The target is an N-acetyltransferase domain-containing protein. Its binding site combines the face of a helix, where alanines and a tryptophan lie among charged and polar residues, with nearby strands bearing glutamines and an arginine.

Target sequence: MLPTYDAVMVPPSTARLRFRQMTEDDLDVMADLLGDPRVMEFYPSPKTREAARAWIEWNEANYAAHGYGLWIVEDHNNTFIGDCGLTWQQVCGRRELEVGYHVRTELQGRGLATEAAAACRDHARSIGVEHLVAIIHPENVRSQRVAVKIGLSLEAEDSTGGMRRLVYGGNL

The starting binder is a 64-residue minibinder: MLTREEVEKTVRAVARKILPDPAEAEKQTQSALKMLDLTGQLGKFKKEDLEIYMDGYFRVKKAK

In silico complex, binder last:
């Protein structure tokens, strides 16, 4: 049971991280993040600036429709870290809520994705979400380790579009 | 899952509900379809979920 609605529903801050909604003012940092081939290694291609703008619009609509989406992740000095959050995905013929994350290349390997994803998992639990997934390329070992560290386990594989993806999941 | 044609019809119906000017509703329908394509979300909705999502999208666009 949720006690009341708050004006802004983002995950609580962590030891190193805080969350906020993305807006059009974040286009430059989002375009740099999603246009970086090292960040986007396991995607078909990095995103153009136009696709990064669409990503922001997608999340603004997610916030309006559901109260969640991918959020901007910053440290406590307002340094941009990446994005992380909760989006609905179609996988294995079902609609599943996915935790997803991208961390700037220079900041990877410091447990920041795990810290952000765990906060998003706890937020999902607090708003009554019953099941959470992470949908991950089979060669993306780092993201698979993040999924395991936040309590998800391998549940299925999805081959939609000819690309095999691992579905890590867990009940909340 | 919805076909591309069913997605377009649903998106247009929601746009026309929220945006009173038919020309603007059609313009924003095409923008929404482009956004869904660029984000890889085209064809990933059942109708009811798409309606909820597009209601949010067009209300954001209307407010701007």
């Amino acid at each position: 049971m949720l006690p009341t609605y708050d004006a802004v529903m983002v995950p609580p801050s962590t030891a190193r991280l805080r969350f906020r909604q993305m807006t059009e003012d974040d286009l430059d940092v989002m375009a740099d993040l999603l246009g970086d081939p090292r960040v986007m290694e396991f995607y078909p291609s990095p995103k153009t600036r136009e696709a990064a703008r669409a990503w922001i619009e997608w999340n603004e609509a997610n916030y309006a429709a559901h109260g969640y989406g991918l959020w901007i992740v910053e440290d406590h000095n307002n340094t941009f870290i990446g994005d992380c959050g909760l989006t609905w995905q179609q996988v294995c013929g079902r609609r599943e809520l996915e935790v997803g994350y991208h961390v700037r290349t220079e900041l990877q390997g410091r447990g920041l994705a795990t810290e952000a994803a765990a906060a998003c998992r706890d937020h999902a639990r607090s708003i009554g979400v019953e099941h959470l997934v992470a949908i991950i390329h089979p060669e993306n070992v780092r993201s698979q380790r993040v999924a395991v560290k936040i309590g998800l386990s391998l549940e299925a594989e999805d081959s939609t579009g000819g690309m095999r993806r691992l579905v890590y999941g867990g009940n909340l | 899952m919805l076909t591309r044609e069913e997605v377009e019809k649903t998106v247009r119906a929601v746009a026309r509900k929220i945006l009173p000017d038919p020309a603007e509703a059609e313009k924003q329908t095409q923008s929404a379809l482009k956004m869904l394509d660029l984000t890889g979300q085209l064809g990933k909705f059942k109708k009811e979920d798409l309606e909820i999502y597009m209601d949010g999208y067009f209300r954001v666009k209307k407010a701007k």

All structures and binding changes here are computed, not measured in the lab. Each mutant carries swaps in the binder and is compared with the template, the best design so far.

## Leu38 to isoleucine

What happens to affinity when L38I is introduced? Predicted affinity falls, so the template stays. In the binder's second helix, both side chains rest against the target's Glu50, Ala51 and Ala54. Isoleucine branches nearer the backbone and may fit this shallow patch less comfortably.

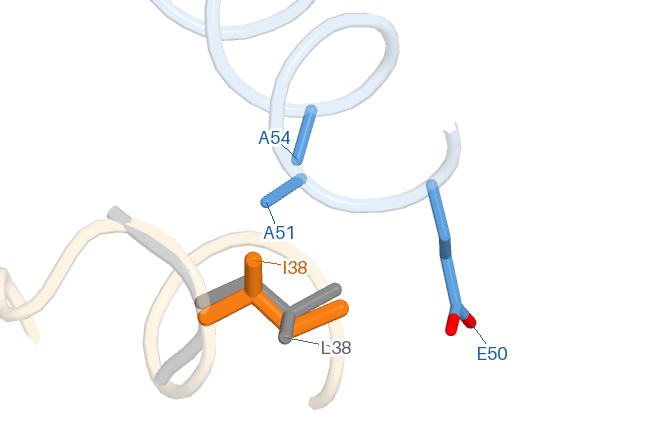
L38I beside the target's Glu50, Ala51 and Ala54, with the old side chain gray, the new one orange and target residues blue. Only one of the repeated predictions is pictured each time, with dashes for its possible hydrogen bonds; a bond that most other predictions lack is treated as absent in the text.

## Gly56 to alanine

Is binding tighter, looser or the same with G56A? Much tighter, as modelled, and this mutant becomes the template. Glycine in the third helix only grazes the target's Ala64 and Ala65, whereas alanine sits against both. The added methyl probably fills a small hydrophobic gap and may also steady the helix.

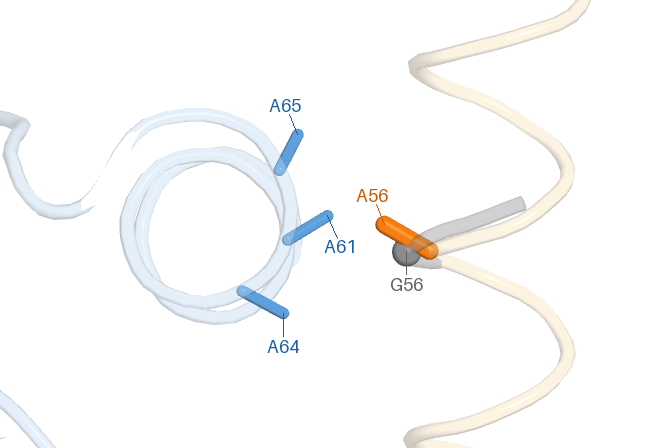
G56A with the target's Ala61, Ala64 and Ala65.

## Leu33 to valine

Does L33V make the binder stick better? No, predicted binding worsens, and the swap is dropped. Neither residue keeps contact with the target, so the interface offers no explanation. Valine's weaker preference for helices might unsettle the binder's second helix.

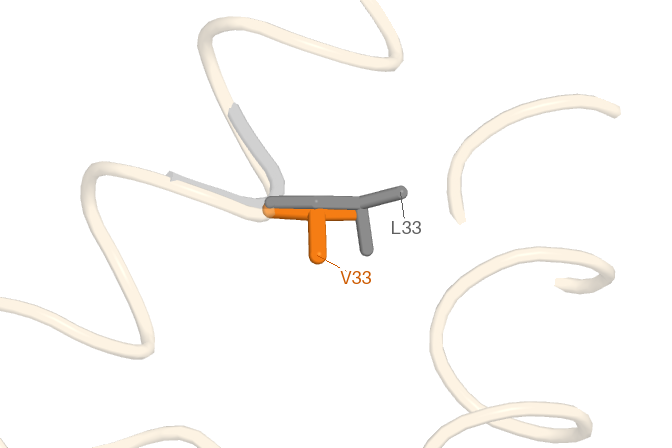
L33V, with no target residue close enough to draw.

## Positions 38 and 53

If we make L38F+Y53W, do we lose affinity? Yes, computed affinity falls, and neither swap is kept. Phe38 meets the same target residues as leucine. In the third helix, Tyr53 lies against the target's Trp58, Ala61 and Asn62 and hydrogen-bonds to the Trp58 backbone. Tryptophan still touches Trp58 and Ala61 but bonds to Asn62 instead. The binder's Asp49 also loses its packing against the target's Arg95. The larger rings may crowd the interface, though neither can be blamed alone.

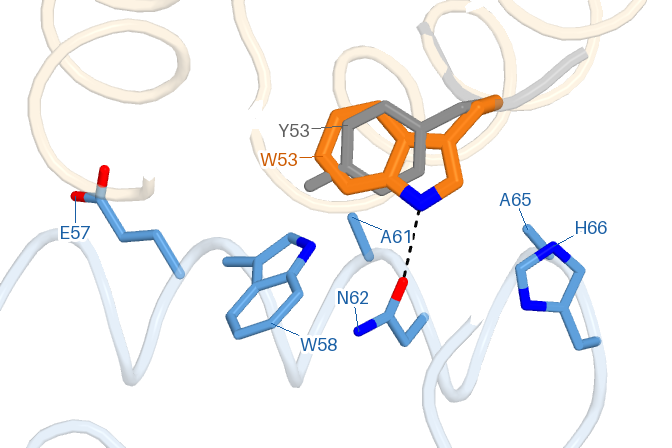
Y53W with target residues including Trp58, Ala61 and Asn62.

## Positions 38 and 41

After L38F+Q41E, does the binder attach better? No, it is predicted to attach far less well, and the template stands. Phe38 keeps leucine's partners, and the loop residue Glu41 touches the target's Trp58 as glutamine does. The binder's Tyr57 gains a hydrogen bond to the target's Glu57, but Asp49 loses both packing and salt bridge with the target's Arg95. Extra bulk or a negative charge beside an aromatic ring could be responsible.

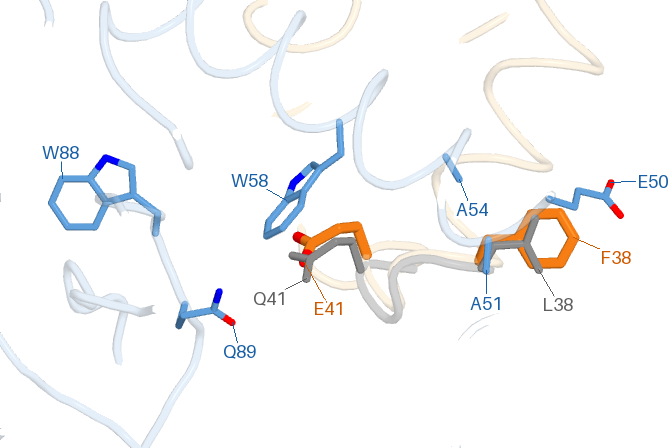
L38F+Q41E with target residues including Glu50, Ala54 and Trp58.

## Met1 to glutamine

What does M1Q do to affinity? It leaves the prediction about where it was, so methionine stays. The binder's first residue leans on the target's Gln90, while glutamine finds no lasting partner. That terminal contact appears to matter little.

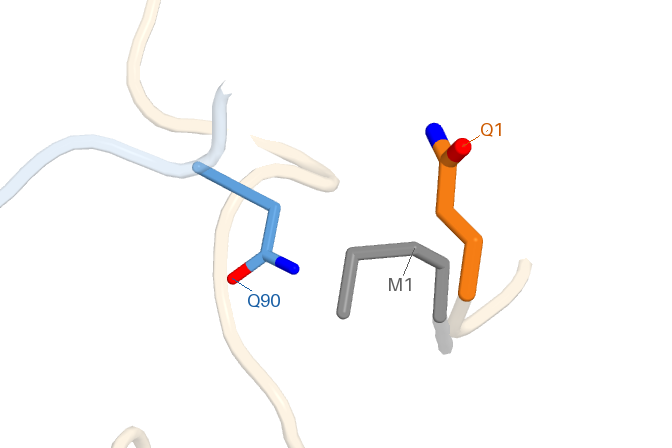
M1Q with the target's Gln90.

## Lys44 to glutamine

How does affinity respond to K44Q? Predicted affinity rises, making this the new template. The loop lysine merely brushes the target's Gln89 and Gln90. Glutamine settles against Gln90 and hydrogen-bonds to its backbone. A neutral amide suits a strand's exposed backbone groups and probably helps anchor the loop.

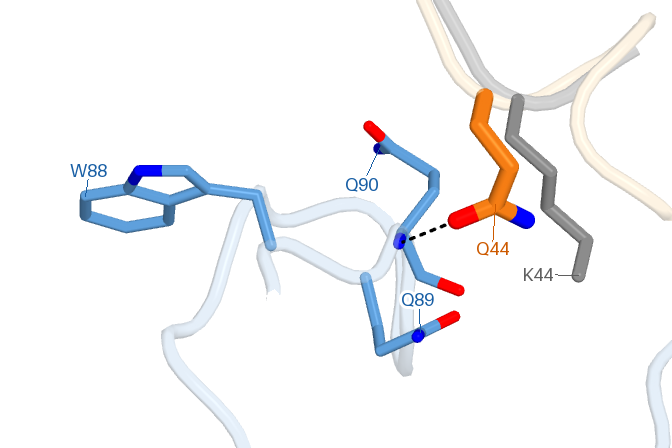
K44Q with the target's Trp88, Gln89 and Gln90.

## Gly43 to serine

What is the verdict on G43S? Modelled binding is about the same, and glycine is retained. This loop position goes from no regular contact to a light touch on the target's Gln90, apparently too little to matter.

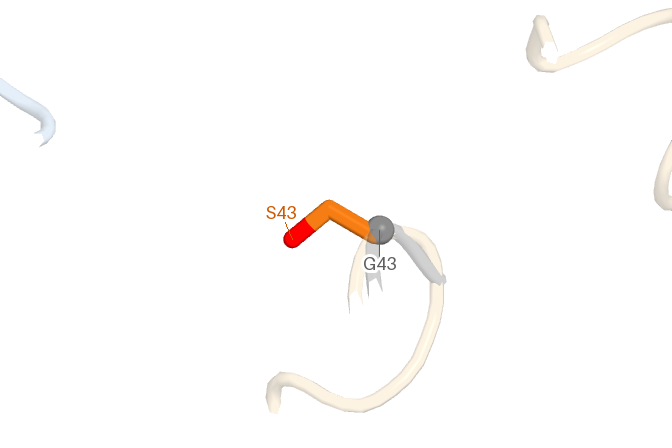
G43S, with no target residue near enough to be shown.

## Leu38 to isoleucine, with Gln44

Does L38I help on the current template? No, it again worsens predicted binding and is discarded. The target partners remain Glu50, Ala51 and Ala54. The repeat suggests that leucine's shape matters beyond its hydrophobicity.

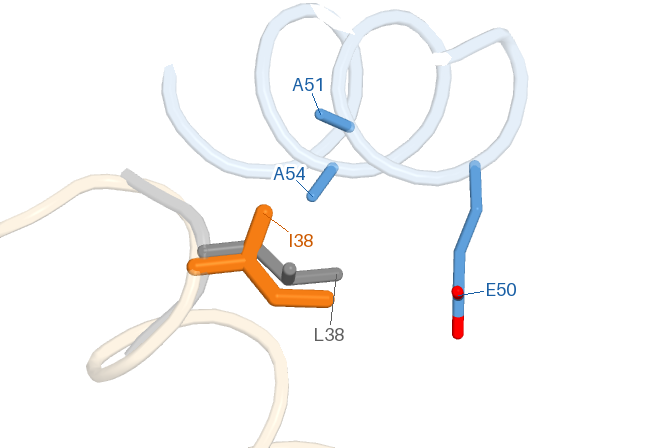
L38I with the target's Glu50, Ala51 and Ala54.

## Thr39 to serine

Does T39S cost affinity? Yes, computed affinity falls, so threonine stays. Both residues reach from the second helix to the target's Ala54 and Trp58. Serine lacks threonine's methyl group and probably covers this nonpolar surface less fully.

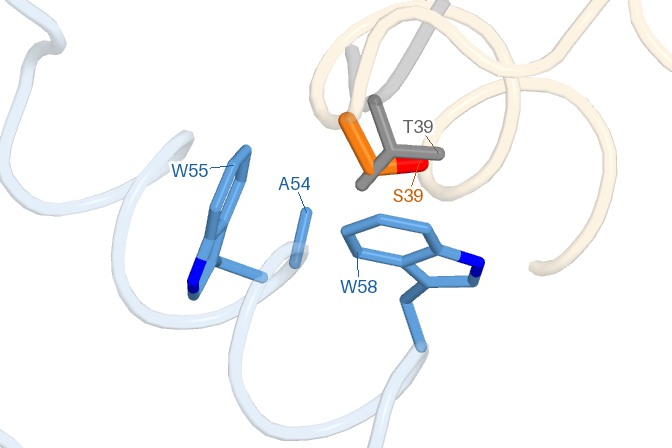
T39S with the target's Ala54, Trp55 and Trp58.

## Gln44 to phenylalanine

Does the binder hold on better after Q44F? No, its predicted hold is far weaker, and the swap is rejected. The ring still touches the target's Gln90 but cannot make the backbone hydrogen bond, and the binder's Met1 loses Gln90 too. With no new contact to compensate, the loop may be left poorly anchored.

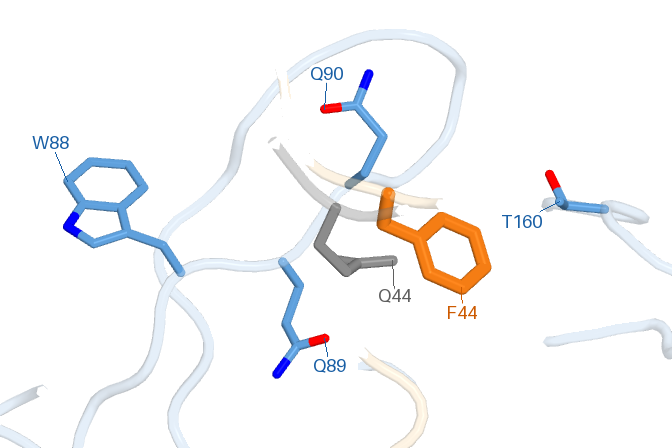
Q44F with the target's Trp88, Gln89, Gln90 and Thr160.

## Positions 39 and 53

What does T39V+Y53L do to affinity? It raises predicted affinity, and both swaps enter the template. Val39 keeps the target's Ala54 and Trp58 and adds Trp55. Leu53 gives up tyrosine's contact and hydrogen bond with Trp58 but stays against Ala61 and Asn62. The binder's Gln41 gains a hydrogen bond to the target's Gln89. Compact hydrophobic side chains may let the helices sit together better, though this mutant cannot separate the two swaps.

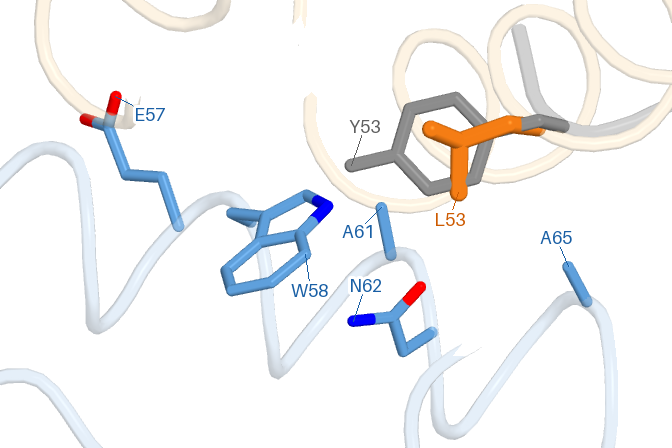
Y53L with target residues including Trp58, Ala61 and Asn62.

## Gln44 to phenylalanine, with Val39 and Leu53

What happens when Q44F is introduced now? Predicted affinity holds steady, and glutamine stays. The backbone hydrogen bond and Met1's contact vanish again, and Phe44 only skims the target's Gln90. This time, however, the binder's Phe45 meets the target's Gln90, Gly93 and Arg94, which may offset the loss. The same swap can fare very differently on different templates.

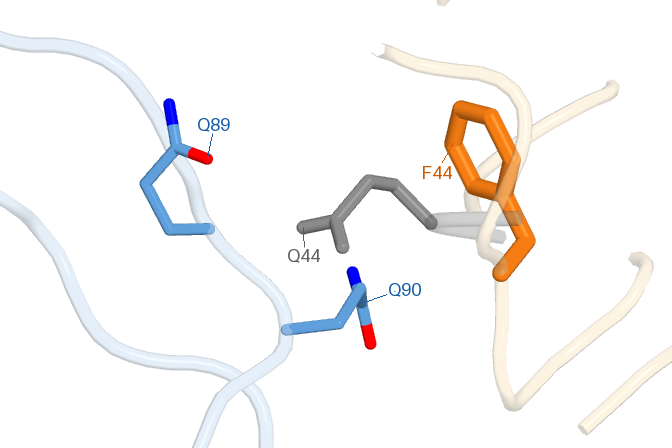
Q44F with the target's Gln89 and Gln90.

## Gln44 to tyrosine

Is Q44Y tighter, looser or the same? About the same, as modelled, so the template is unchanged. Tyrosine rests on the target's Gln90 without glutamine's hydrogen bond, and Met1 lets go. The binder's Phe45 now touches the target's Gln90 and Gly93 and makes a backbone hydrogen bond to Gln90, again seeming to compensate.

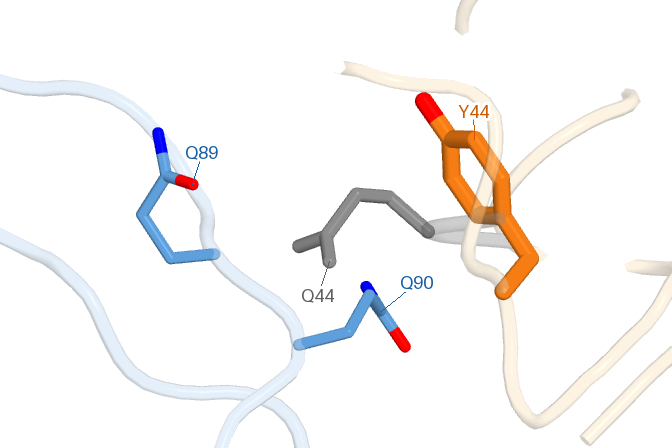
Q44Y with the target's Gln89 and Gln90.

## Positions 44 and 59

Does Q44F+R59N improve binding? No, predicted binding stays roughly level, and neither swap is adopted. As with Q44F alone on this template, the hydrogen bond and Met1's contact go while Phe45 reaches the target's Gln90, Gly93 and Arg94. Position 59, in the third helix, has no stable target partner as arginine or asparagine and seems to add nothing.

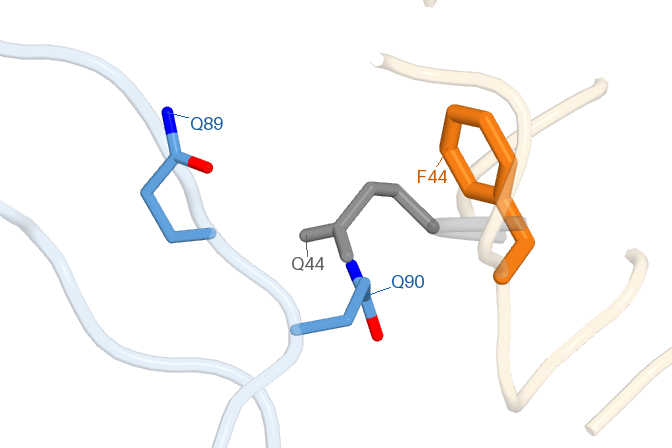
Q44F from the paired swap, with the target's Gln89 and Gln90.

## Leu53 to isoleucine

If we make L53I, is affinity lost? No, computed affinity is kept, though without a gain leucine stays. Isoleucine retains the target's Ala61 and Asn62 and adds Trp58, which the binder's Leu36 now touches too. Either aliphatic shape appears to fit, and extra contacts need not mean improvement.

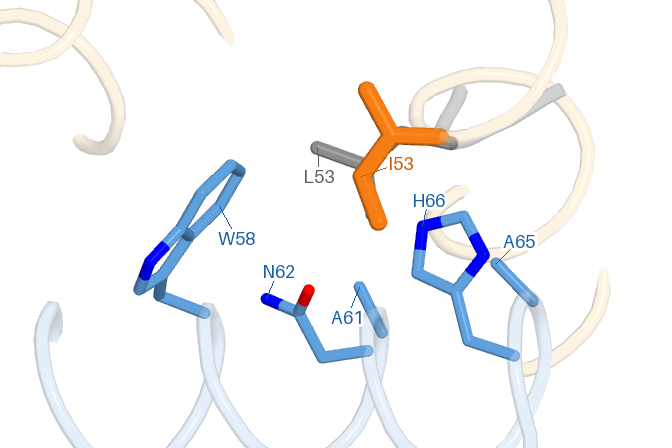
L53I with target residues including Trp58, Ala61 and Asn62.

## Asp49 to glutamate

Does the binder attach better with D49E? No, it is predicted to attach about as before, and aspartate remains. Both acids reach from the third helix to lie against the target's Arg95 and form a salt bridge. The flexible arginine probably accommodates either length.

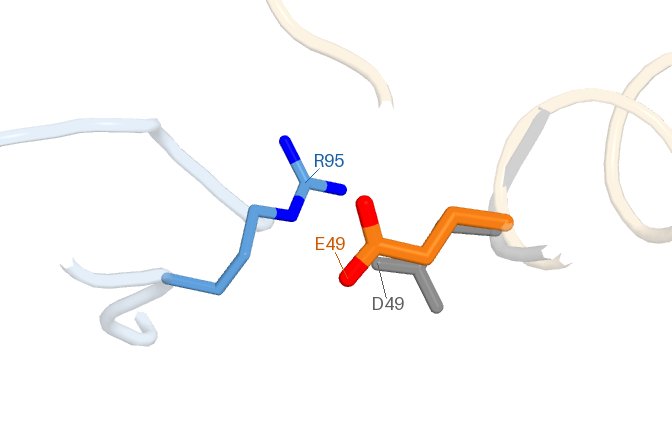
D49E with the target's Arg95.

## Val39 to threonine

What does V39T do to affinity? It leaves predicted affinity essentially alone, and valine is kept. Threonine, similar in shape, touches the same Ala54, Trp55 and Trp58 of the target, although the binder's Gln41 loses its bond to the target's Gln89. Since undoing T39V makes little difference, Y53L probably supplies most of that pair's gain.

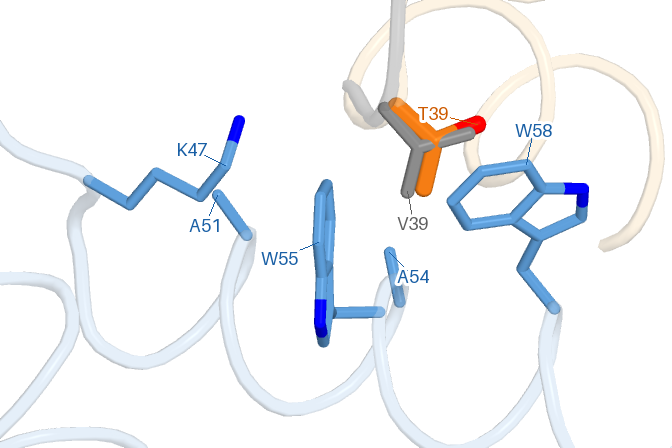
V39T with target residues including Ala54, Trp55 and Trp58.

## The design and its target

The best design overall carries T39V+K44Q+Y53L+G56A. It is predicted to bind far better than the starting binder, with a confidently modelled interface.

Its sequence: MLTREEVEKTVRAVARKILPDPAEAEKQTQSALKMLDLVGQLGQFKKEDLEILMDAYFRVKKAK

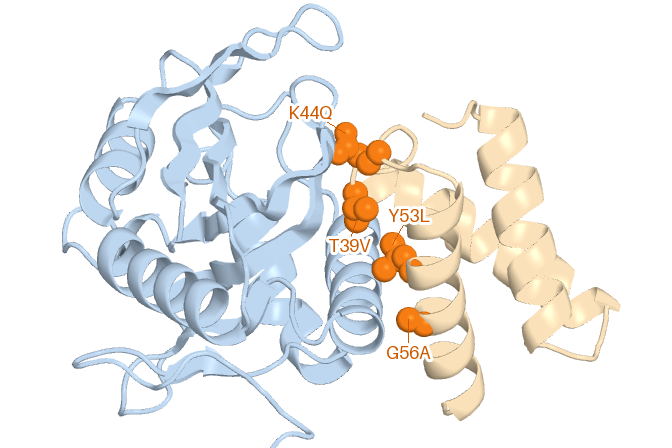
The whole final complex, with the target pale blue, the binder pale orange and side chains that differ from the start as orange spheres.

Along the target's helix, the predictions favor closely fitting, mostly nonpolar side chains. These are alanine at binder position 56 against Ala64 and Ala65, leucine or isoleucine at 53 against Ala61 and Asn62, valine or threonine at 39 against Ala54, Trp55 and Trp58, and leucine at 38 against Glu50, Ala51 and Ala54.

At the target's strands, they favor glutamine at binder position 44 for the Gln90 backbone, with aromatics tolerated there only when the binder's Phe45 also engages. Either acid at 49 pairs with the target's Arg95. The binder's Met35 and Tyr57 add packing, and its Lys34, Lys61 and Lys64 form salt bridges to target glutamates, but none of these is tested by a swap.

The predictions argue against glycine at binder position 56, lysine at 44, serine at 39, isoleucine at 38 and valine at 33. Phenylalanine at 38, tryptophan at 53 and glutamate at 41 are also suspect, though they appear only in paired swaps.